# Side-chain swaps in a minibinder against tellurite methyltransferase

The starting design is a helical minibinder of 91 residues, set against strands, loops and a helix of its target, tellurite methyltransferase. All structures here are predictions, and every verdict on binding is computed from their interfaces rather than measured.

Target sequence: MNISRAWDWKQETDPFWLKPSEESYYFANRWKEMNFKNLLDFGCGLGRHSIFFAKQGFHVWAFDLSEDGVNTLTGWAKKENLSINTHICDMLKLPYPDQYFDGIFAYHVISHTDTKGMEAILSEIHRVLKPNGEIFLSLCSKETWSYKEAGYPKIDDNTIVKTEEGPEQGVPHFYVTFDDIIQLFGEFEIRHIRHVDDCYYAGEKHNSKHYFILAKSR

Starting design: MSYNARKLVETLRELGLDDEADRLEDAFEDGDEDEIYDVFEELMEAGKEMEDDEEGRRSLYSNMVAALTSEDLDEDLKDELWDKINEAANN

In silico complex, binder last:
Amino acid sequence: MNISRAWDWKQETDPFWLKPSEESYYFANRWKEMNFKNLLDFGCGLGRHSIFFAKQGFHVWAFDLSEDGVNTLTGWAKKENLSINTHICDMLKLPYPDQYFDGIFAYHVISHTDTKGMEAILSEIHRVLKPNGEIFLSLCSKETWSYKEAGYPKIDDNTIVKTEEGPEQGVPHFYVTFDDIIQLFGEFEIRHIRHVDDCYYAGEKHNSKHYFILAKSR
Amino acid sequence: MSYNARKLVETLRELGLDDEADRLEDAFEDGDEDEIYDVFEELMEAGKEMEDDEEGRRSLYSNMVAALTSEDLDEDLKDELWDKINEAANN
Repeated sequence: MNISRAWDWKQETDPFWLKPSEESYYFANRWKEMNFKNLLDFGCGLGRHSIFFAKQGFHVWAFDLSEDGVNTLTGWAKKENLSINTHICDMLKLPYPDQYFDGIFAYHVISHTDTKGMEAILSEIHRVLKPNGEIFLSLCSKETWSYKEAGYPKIDDNTIVKTEEGPEQGVPHFYVTFDDIIQLFGEFEIRHIRHVDDCYYAGEKHNSKHYFILAKSR
Repeated sequence: MSYNARKLVETLRELGLDDEADRLEDAFEDGDEDEIYDVFEELMEAGKEMEDDEEGRRSLYSNMVAALTSEDLDEDLKDELWDKINEAANN
């Protein structure tokens, strides 16, 4: 269930992946210009984005399903003399009041679910966002080899289950097209959709296709 | 006691609400739902008095909701308290 966090941690062998994403720099600037103050790092993992946004002056909340990940973030924040509100929860049922956040940042954390789970996640994101608040998230593309060509069993039209022995065995992986995004985000005003192929980095070709979605709560 | 309940207790101590923190820690450990309810009402009153500390107030309410949803408590109790906290947070 919490495998996605373990996969993000494989980036730790490359210093590039130990730093905040390029997108977080853009959203820090954008959200400062919009006078946003209260941000949620949705599925924080080790907390690289939580630390970054807190250093930018935002009031940051962070959660993850893994207590080990949250404890790492808490220790990091203490070392940096930063105050970050940390919690343990499943992304399907967020432990926050209605209309609580200005912005939500969910970078490469929503993958281990199926279509019903994705609908619940978006319903919860909509619930905790303030009116005119923004969500930035990424989702895996159906153009990725693992969906399109690998031949994994599908439990629904958007969801495969990996079959190789290991930590991913039996874990659902959720994928979308543009049309799927339009259908899923009905409660939001979609502002931007980018379809990005991170096809070369660290001296190697990769097959890493994602949609990046910026949406506003109505 | 869950991680989120421990965070609430820690937050109360950081806010200077040590008596409430001690009572709530014991109440969570004992499953004393009447005491949990009473302390949560006192915390919502404390939150009303935090007019000049919006960040502290938000930290208090978010930690209250997080602790409440993480504990194995009566569902009607959770629903009632959640509604009250949600109203207080949005006033």

On binder helix 1, Y3 and N4 meet target H87 and I88, while R6 forms a salt bridge with target E67. Helix 4 crosses target H59, W61, N85 and H87 and rests against the target loop from P95 to Y100. Helix 5 reaches that same loop, where N86 and N90 hydrogen-bond to target D98.

Each variant is compared with the parent, the best design so far. Residues belong to the binder unless marked as the target's.

## W82L/N86D

W82L/N86D is predicted to bind far worse than the starting design. On helix 5, the smaller L82 gives up tryptophan's contact with target D98. D86 keeps a hydrogen bond to that residue's backbone but sets a negative charge beside its carboxylate, and N90 loses its own bond. Repulsion and lost packing may both contribute.

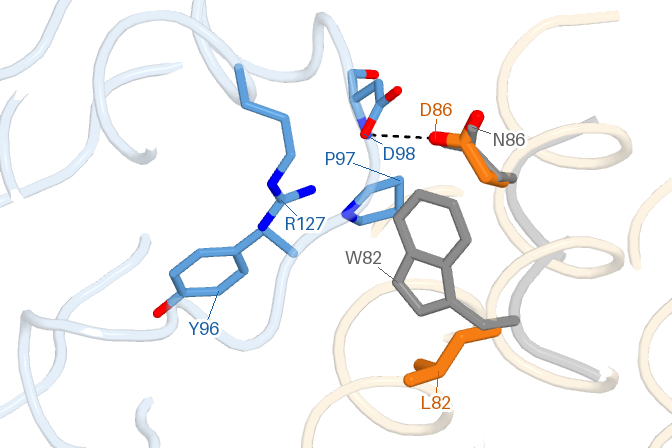
W82L/N86D near target P97 and D98, with old side chains gray, new ones orange and target residues blue. Only one of the repeated predictions is pictured each time, with dashes for its possible hydrogen bonds; the description keeps to bonds found in a majority of the models.

## E55L/N63M

With E55L/N63M on helix 4, predicted binding is worse. L55 touches target W61 as well as H59, while M63 lies against target N85 and H87 without asparagine's hydrogen bond to the histidine. The added nonpolar contact may not repay that bond, though neither swap is tested alone.

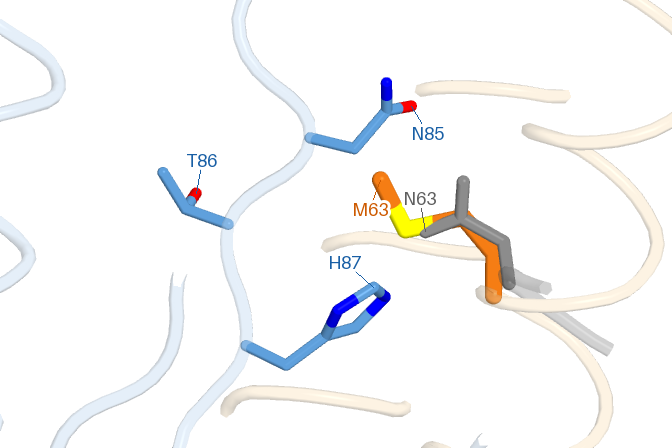
N63M beside target N85, T86 and H87.

## K7Q

K7Q is predicted to bind better and becomes the parent. The lysine on helix 1 only grazes target T86, whereas glutamine hydrogen-bonds to it. A neutral amide, able to donate and accept hydrogen bonds, seems well suited to this polar strand.

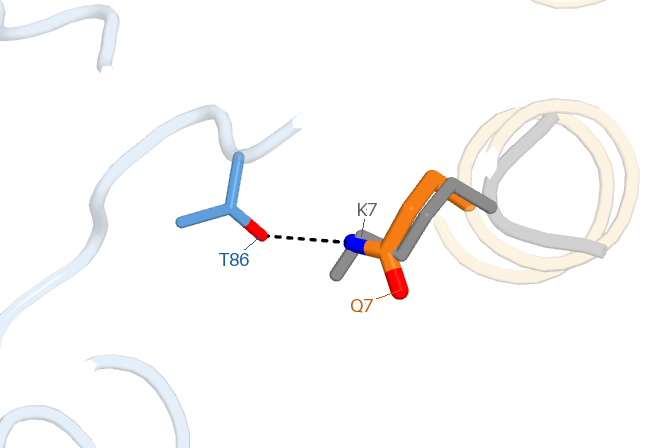
K7Q beside target T86.

## E55Q/R58D

E55Q/R58D leaves predicted binding about the same, so the parent stays. Q55 still touches target H59, without the parent's hydrogen bond. D58 trades a bond to the backbone of target Y100 for one to target N38, and removes a positive charge near target K130. These gains and losses may cancel.

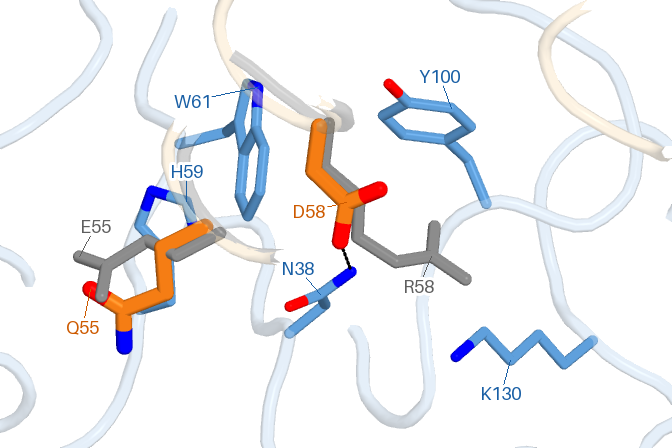
E55Q/R58D among target N38, H59, W61, Y100 and K130.

## T69L/N90Y

The T69L/N90Y variant is expected to bind worse. L69 on helix 4 makes fuller contact with target P95 than threonine does. However, Y90 merely brushes target Q99 and forfeits the hydrogen bond to the backbone of target D98, and Q7 loses its bond too. The polar losses appear to outweigh the packing.

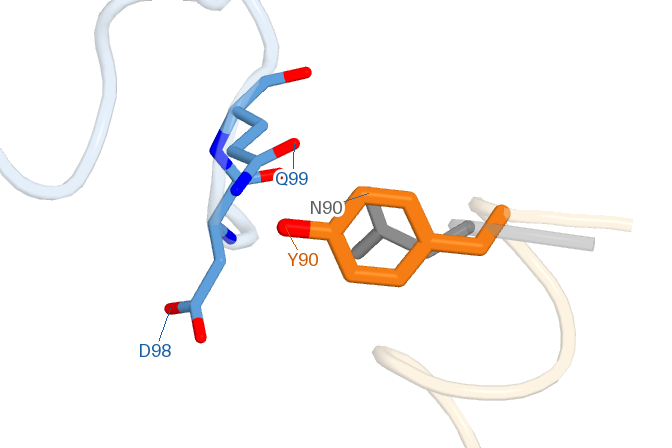
N90Y near target D98 and Q99.

## R57M/A89L

Modelled binding is much worse for R57M/A89L. M57 loses arginine's faint contact with target Y100, while L89 reaches that ring in addition to target P97. R58 no longer bonds to the backbone of target Y100, nor Q7 to target T86. The bulkier leucine may displace its neighbours, but the pair leaves the cause open.

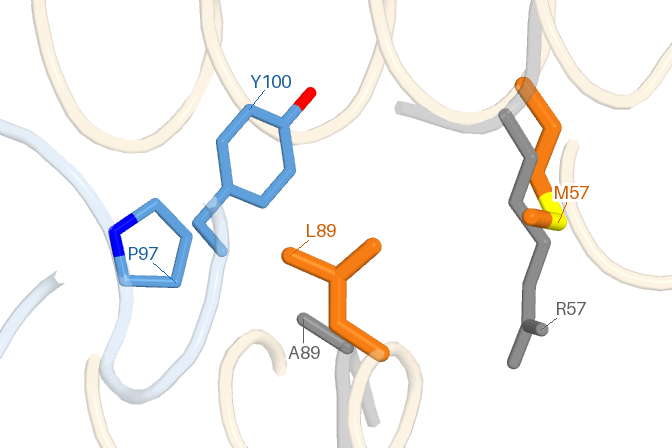
R57M/A89L beside target P97 and Y100.

## E55T

On its own, E55T is predicted to bind worse. Glutamate touches and hydrogen-bonds to target H59, but threonine finds no lasting partner, and Q7's bond also disappears. The short, branched side chain probably cannot span the gap.

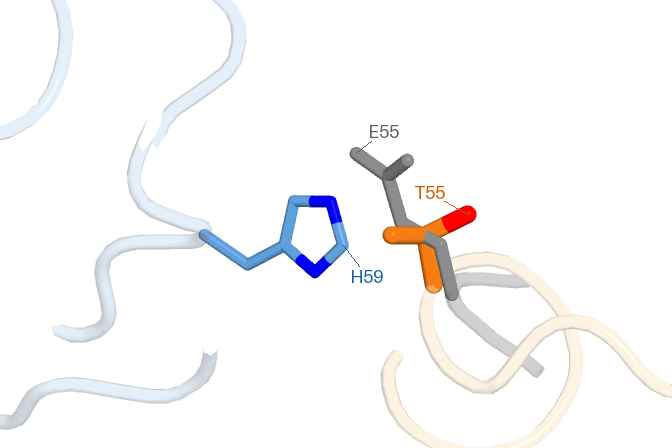
E55T near target H59.

## E55D/M64K

For E55D/M64K, the prediction is far worse binding. The binder cannot be placed reliably, so there are no new contacts to interpret. Aspartate shortens the side chain that reaches target H59. M64 has no stable target contact, so a charge there might instead disturb the binder's own packing.

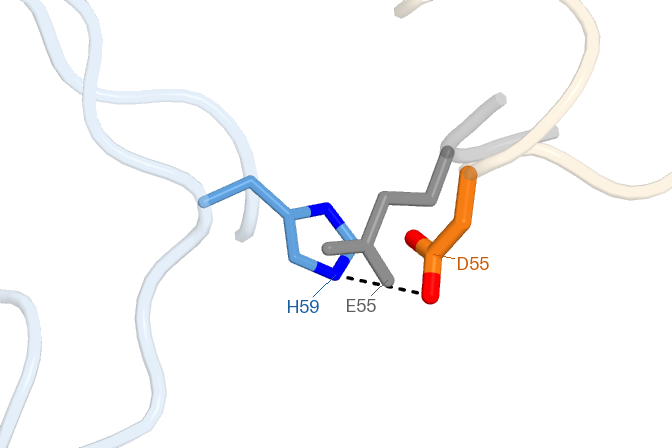
E55D with target H59.

## Q7H/A89M

Q7H/A89M is computed to bind much worse. H7 exchanges the hydrogen bond with target T86 for one with target N85, which S59 ceases to bond. M89 extends to target Y100, and R58 loses contact with target N38 and W61. Either new side chain could be unsettling helix 4.

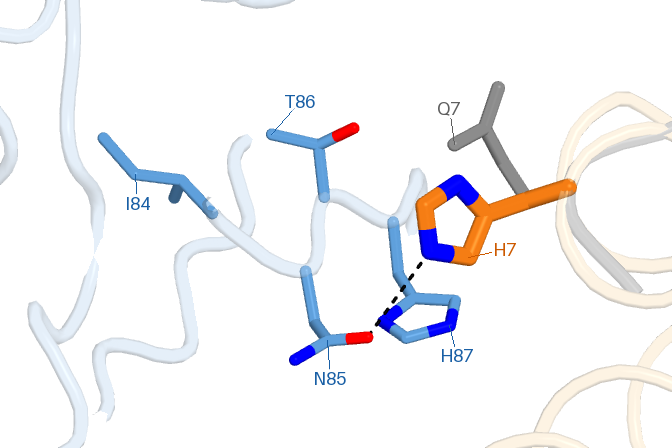
Q7H along target N85, T86 and H87.

## S62L/N90R

Predicted binding becomes far worse with S62L/N90R. L62 touches five aromatic target residues but lacks serine's hydrogen bond to target W61. R90 forms a salt bridge with target D98 in place of a bond to its backbone. Q7 and R58 also lose hydrogen bonds, suggesting that the larger side chains compromise the surrounding fit.

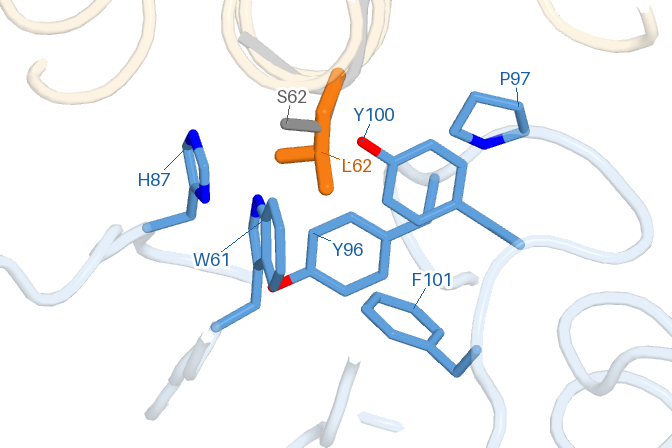
S62L among target W61, H87, Y96, Y100 and F101.

## Y3F/E55H

Y3F/E55H is predicted to bind about as well as the parent and is not kept. Without the hydroxyl, F3 loses hydrogen bonds to target T74 and T86, yet its ring still rests on target V70, H87 and I88. H55 likewise keeps contact with target H59 without a hydrogen bond. Packing may matter more than bonding at both positions.

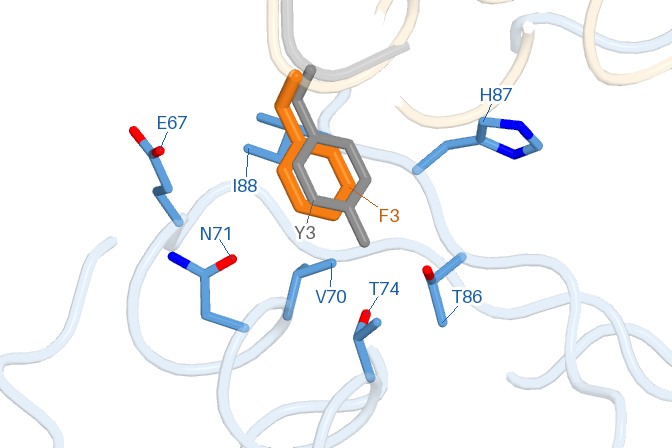
Y3F among target V70, T74, T86, H87 and I88.

## N90D

The single swap N90D is expected to bind far worse. Asparagine's hydrogen bond to the backbone of target D98 vanishes with no steady contact at position 90 to replace it, and Q7's bond goes too. Aspartate is similar in size, so its missing donor and its negative charge near an acidic residue are the likely causes.

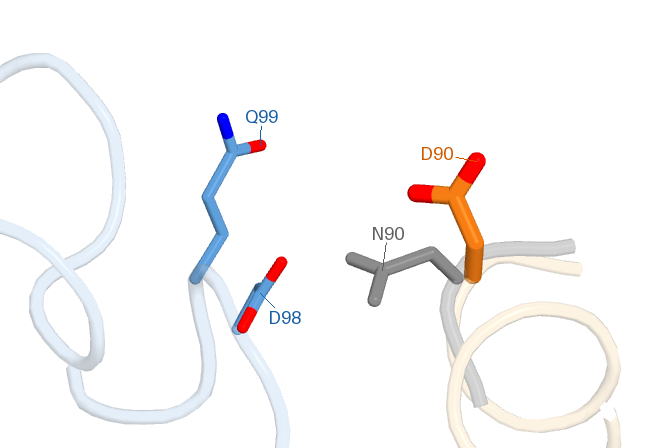
N90D near target D98 and Q99.

## D53N/R58K

Together, D53N/R58K are predicted to bind better, and both swaps join K7Q in the parent. Loop residue 53 has no stable target contact before or after. K58 reproduces arginine's contacts with target N38, W61 and Y100, and remains near the positive target K130. The contacts do not explain this gain.

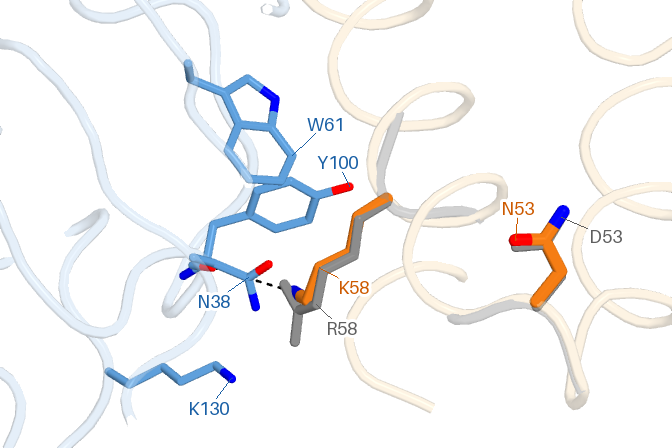
D53N/R58K with target N38, W61, Y100 and K130.

## N4S

N4S makes predicted binding much worse. Asparagine lies against target H87 and hydrogen-bonds to the backbone of target I88, which the shorter serine hardly reaches. Neighbouring Y3 also loses both its hydrogen bonds, so N4 probably helps position helix 1.

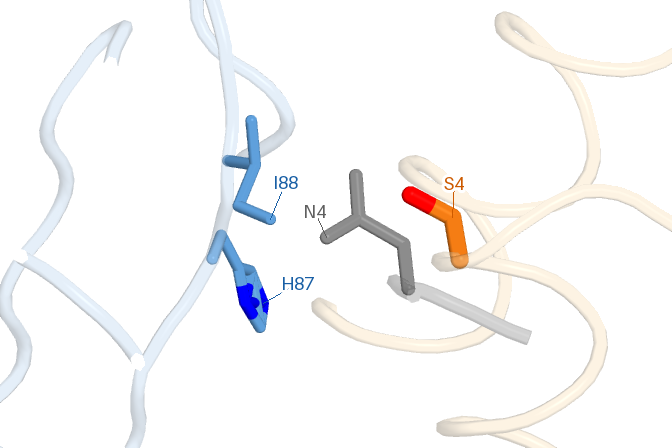
N4S beside target H87 and I88.

## R57M/A66W

The R57M/A66W variant is modelled to bind far worse, and no dependable arrangement of the complex emerges. In the parent, R57 only skims target Y100, while A66 fits against target H87 and P95. Tryptophan plausibly needs more room than that site offers.

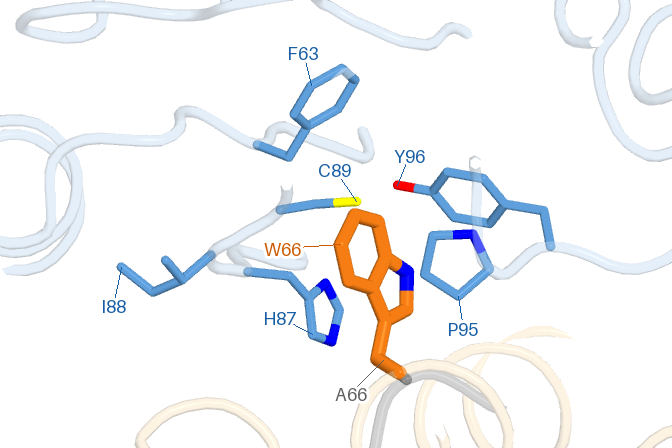
A66W with target H87, P95 and Y96.

## R57G/A66L

R57G/A66L is also predicted to bind far worse, again without a reliable placement. Crowding at position 66 would fit both this result and the previous one. Both variants also remove R57, however, and glycine can destabilize a helix, so the cause is not isolated.

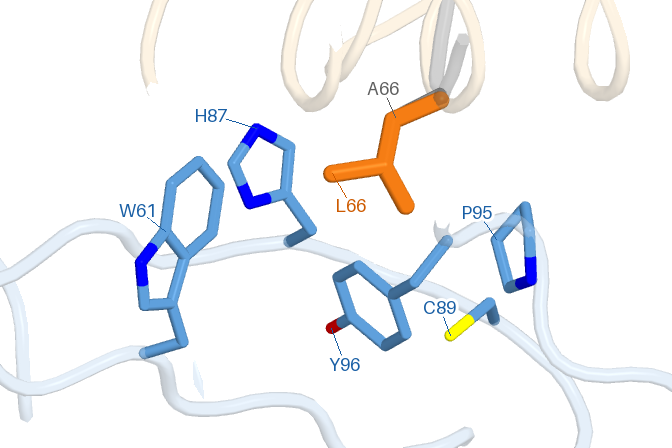
A66L with target W61, H87, P95 and Y96.

## M44L/S59D

With M44L/S59D the design is predicted to bind better, and both swaps are kept. Position 44 on helix 3 makes no steady target contact with either side chain. D59 retains serine's hydrogen bonds to target H59 and N85, and A89 gains contact with target Y100. A charged acceptor may strengthen those bonds, though L44 could also contribute from within the binder.

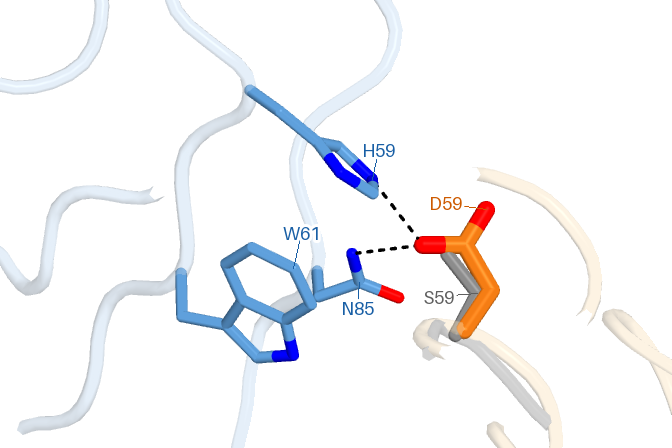
S59D beside target H59, W61 and N85.

## The final design: K7Q/M44L/D53N/R58K/S59D

The best design carries these five swaps. It is predicted to bind far better than the start, and its interface is modelled with confidence.

Final sequence: MSYNARQLVETLRELGLDDEADRLEDAFEDGDEDEIYDVFEELLEAGKEMEDNEEGRKDLYSNMVAALTSEDLDEDLKDELWDKINEAANN

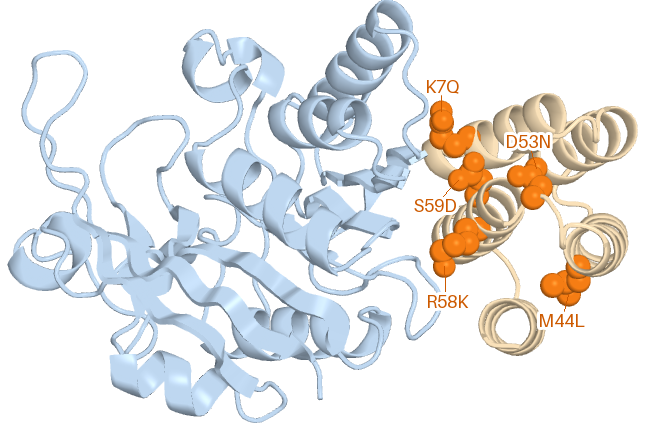
The final complex, with the target pale blue, the binder pale orange and side chains that differ from the start as orange spheres.

## What this target wants from a binder

On helix 1, the predictions favor an aromatic ring at position 3 against target V70, H87 and I88. They also favor amides along the target strand: N4 for the backbone of target I88, and glutamine over lysine at 7, although its bond to target T86 is absent from the final model.

On helix 4, they favor a side chain at 55 long enough to reach target H59, apparently with no need for a charge. Hydrogen-bonding residues at 59, 62 and 63 suit target H59, W61, N85 and H87, while V65 and A66 cover target P95. K58 and D59 belong to the best combination, though each arrives with a second swap.

On helix 5, the preferred pattern is a small A89 against target P97 and neutral amides at 86 and 90 for the backbone of target D98.

The predictions argue against acidic residues near target D98 and shorter side chains at 4 or 55. Bulk at 62, 66 or 89 also looks risky, although that evidence comes only from paired swaps. Extra nonpolar contact is repeatedly disfavored here when it comes with the loss of existing hydrogen bonds.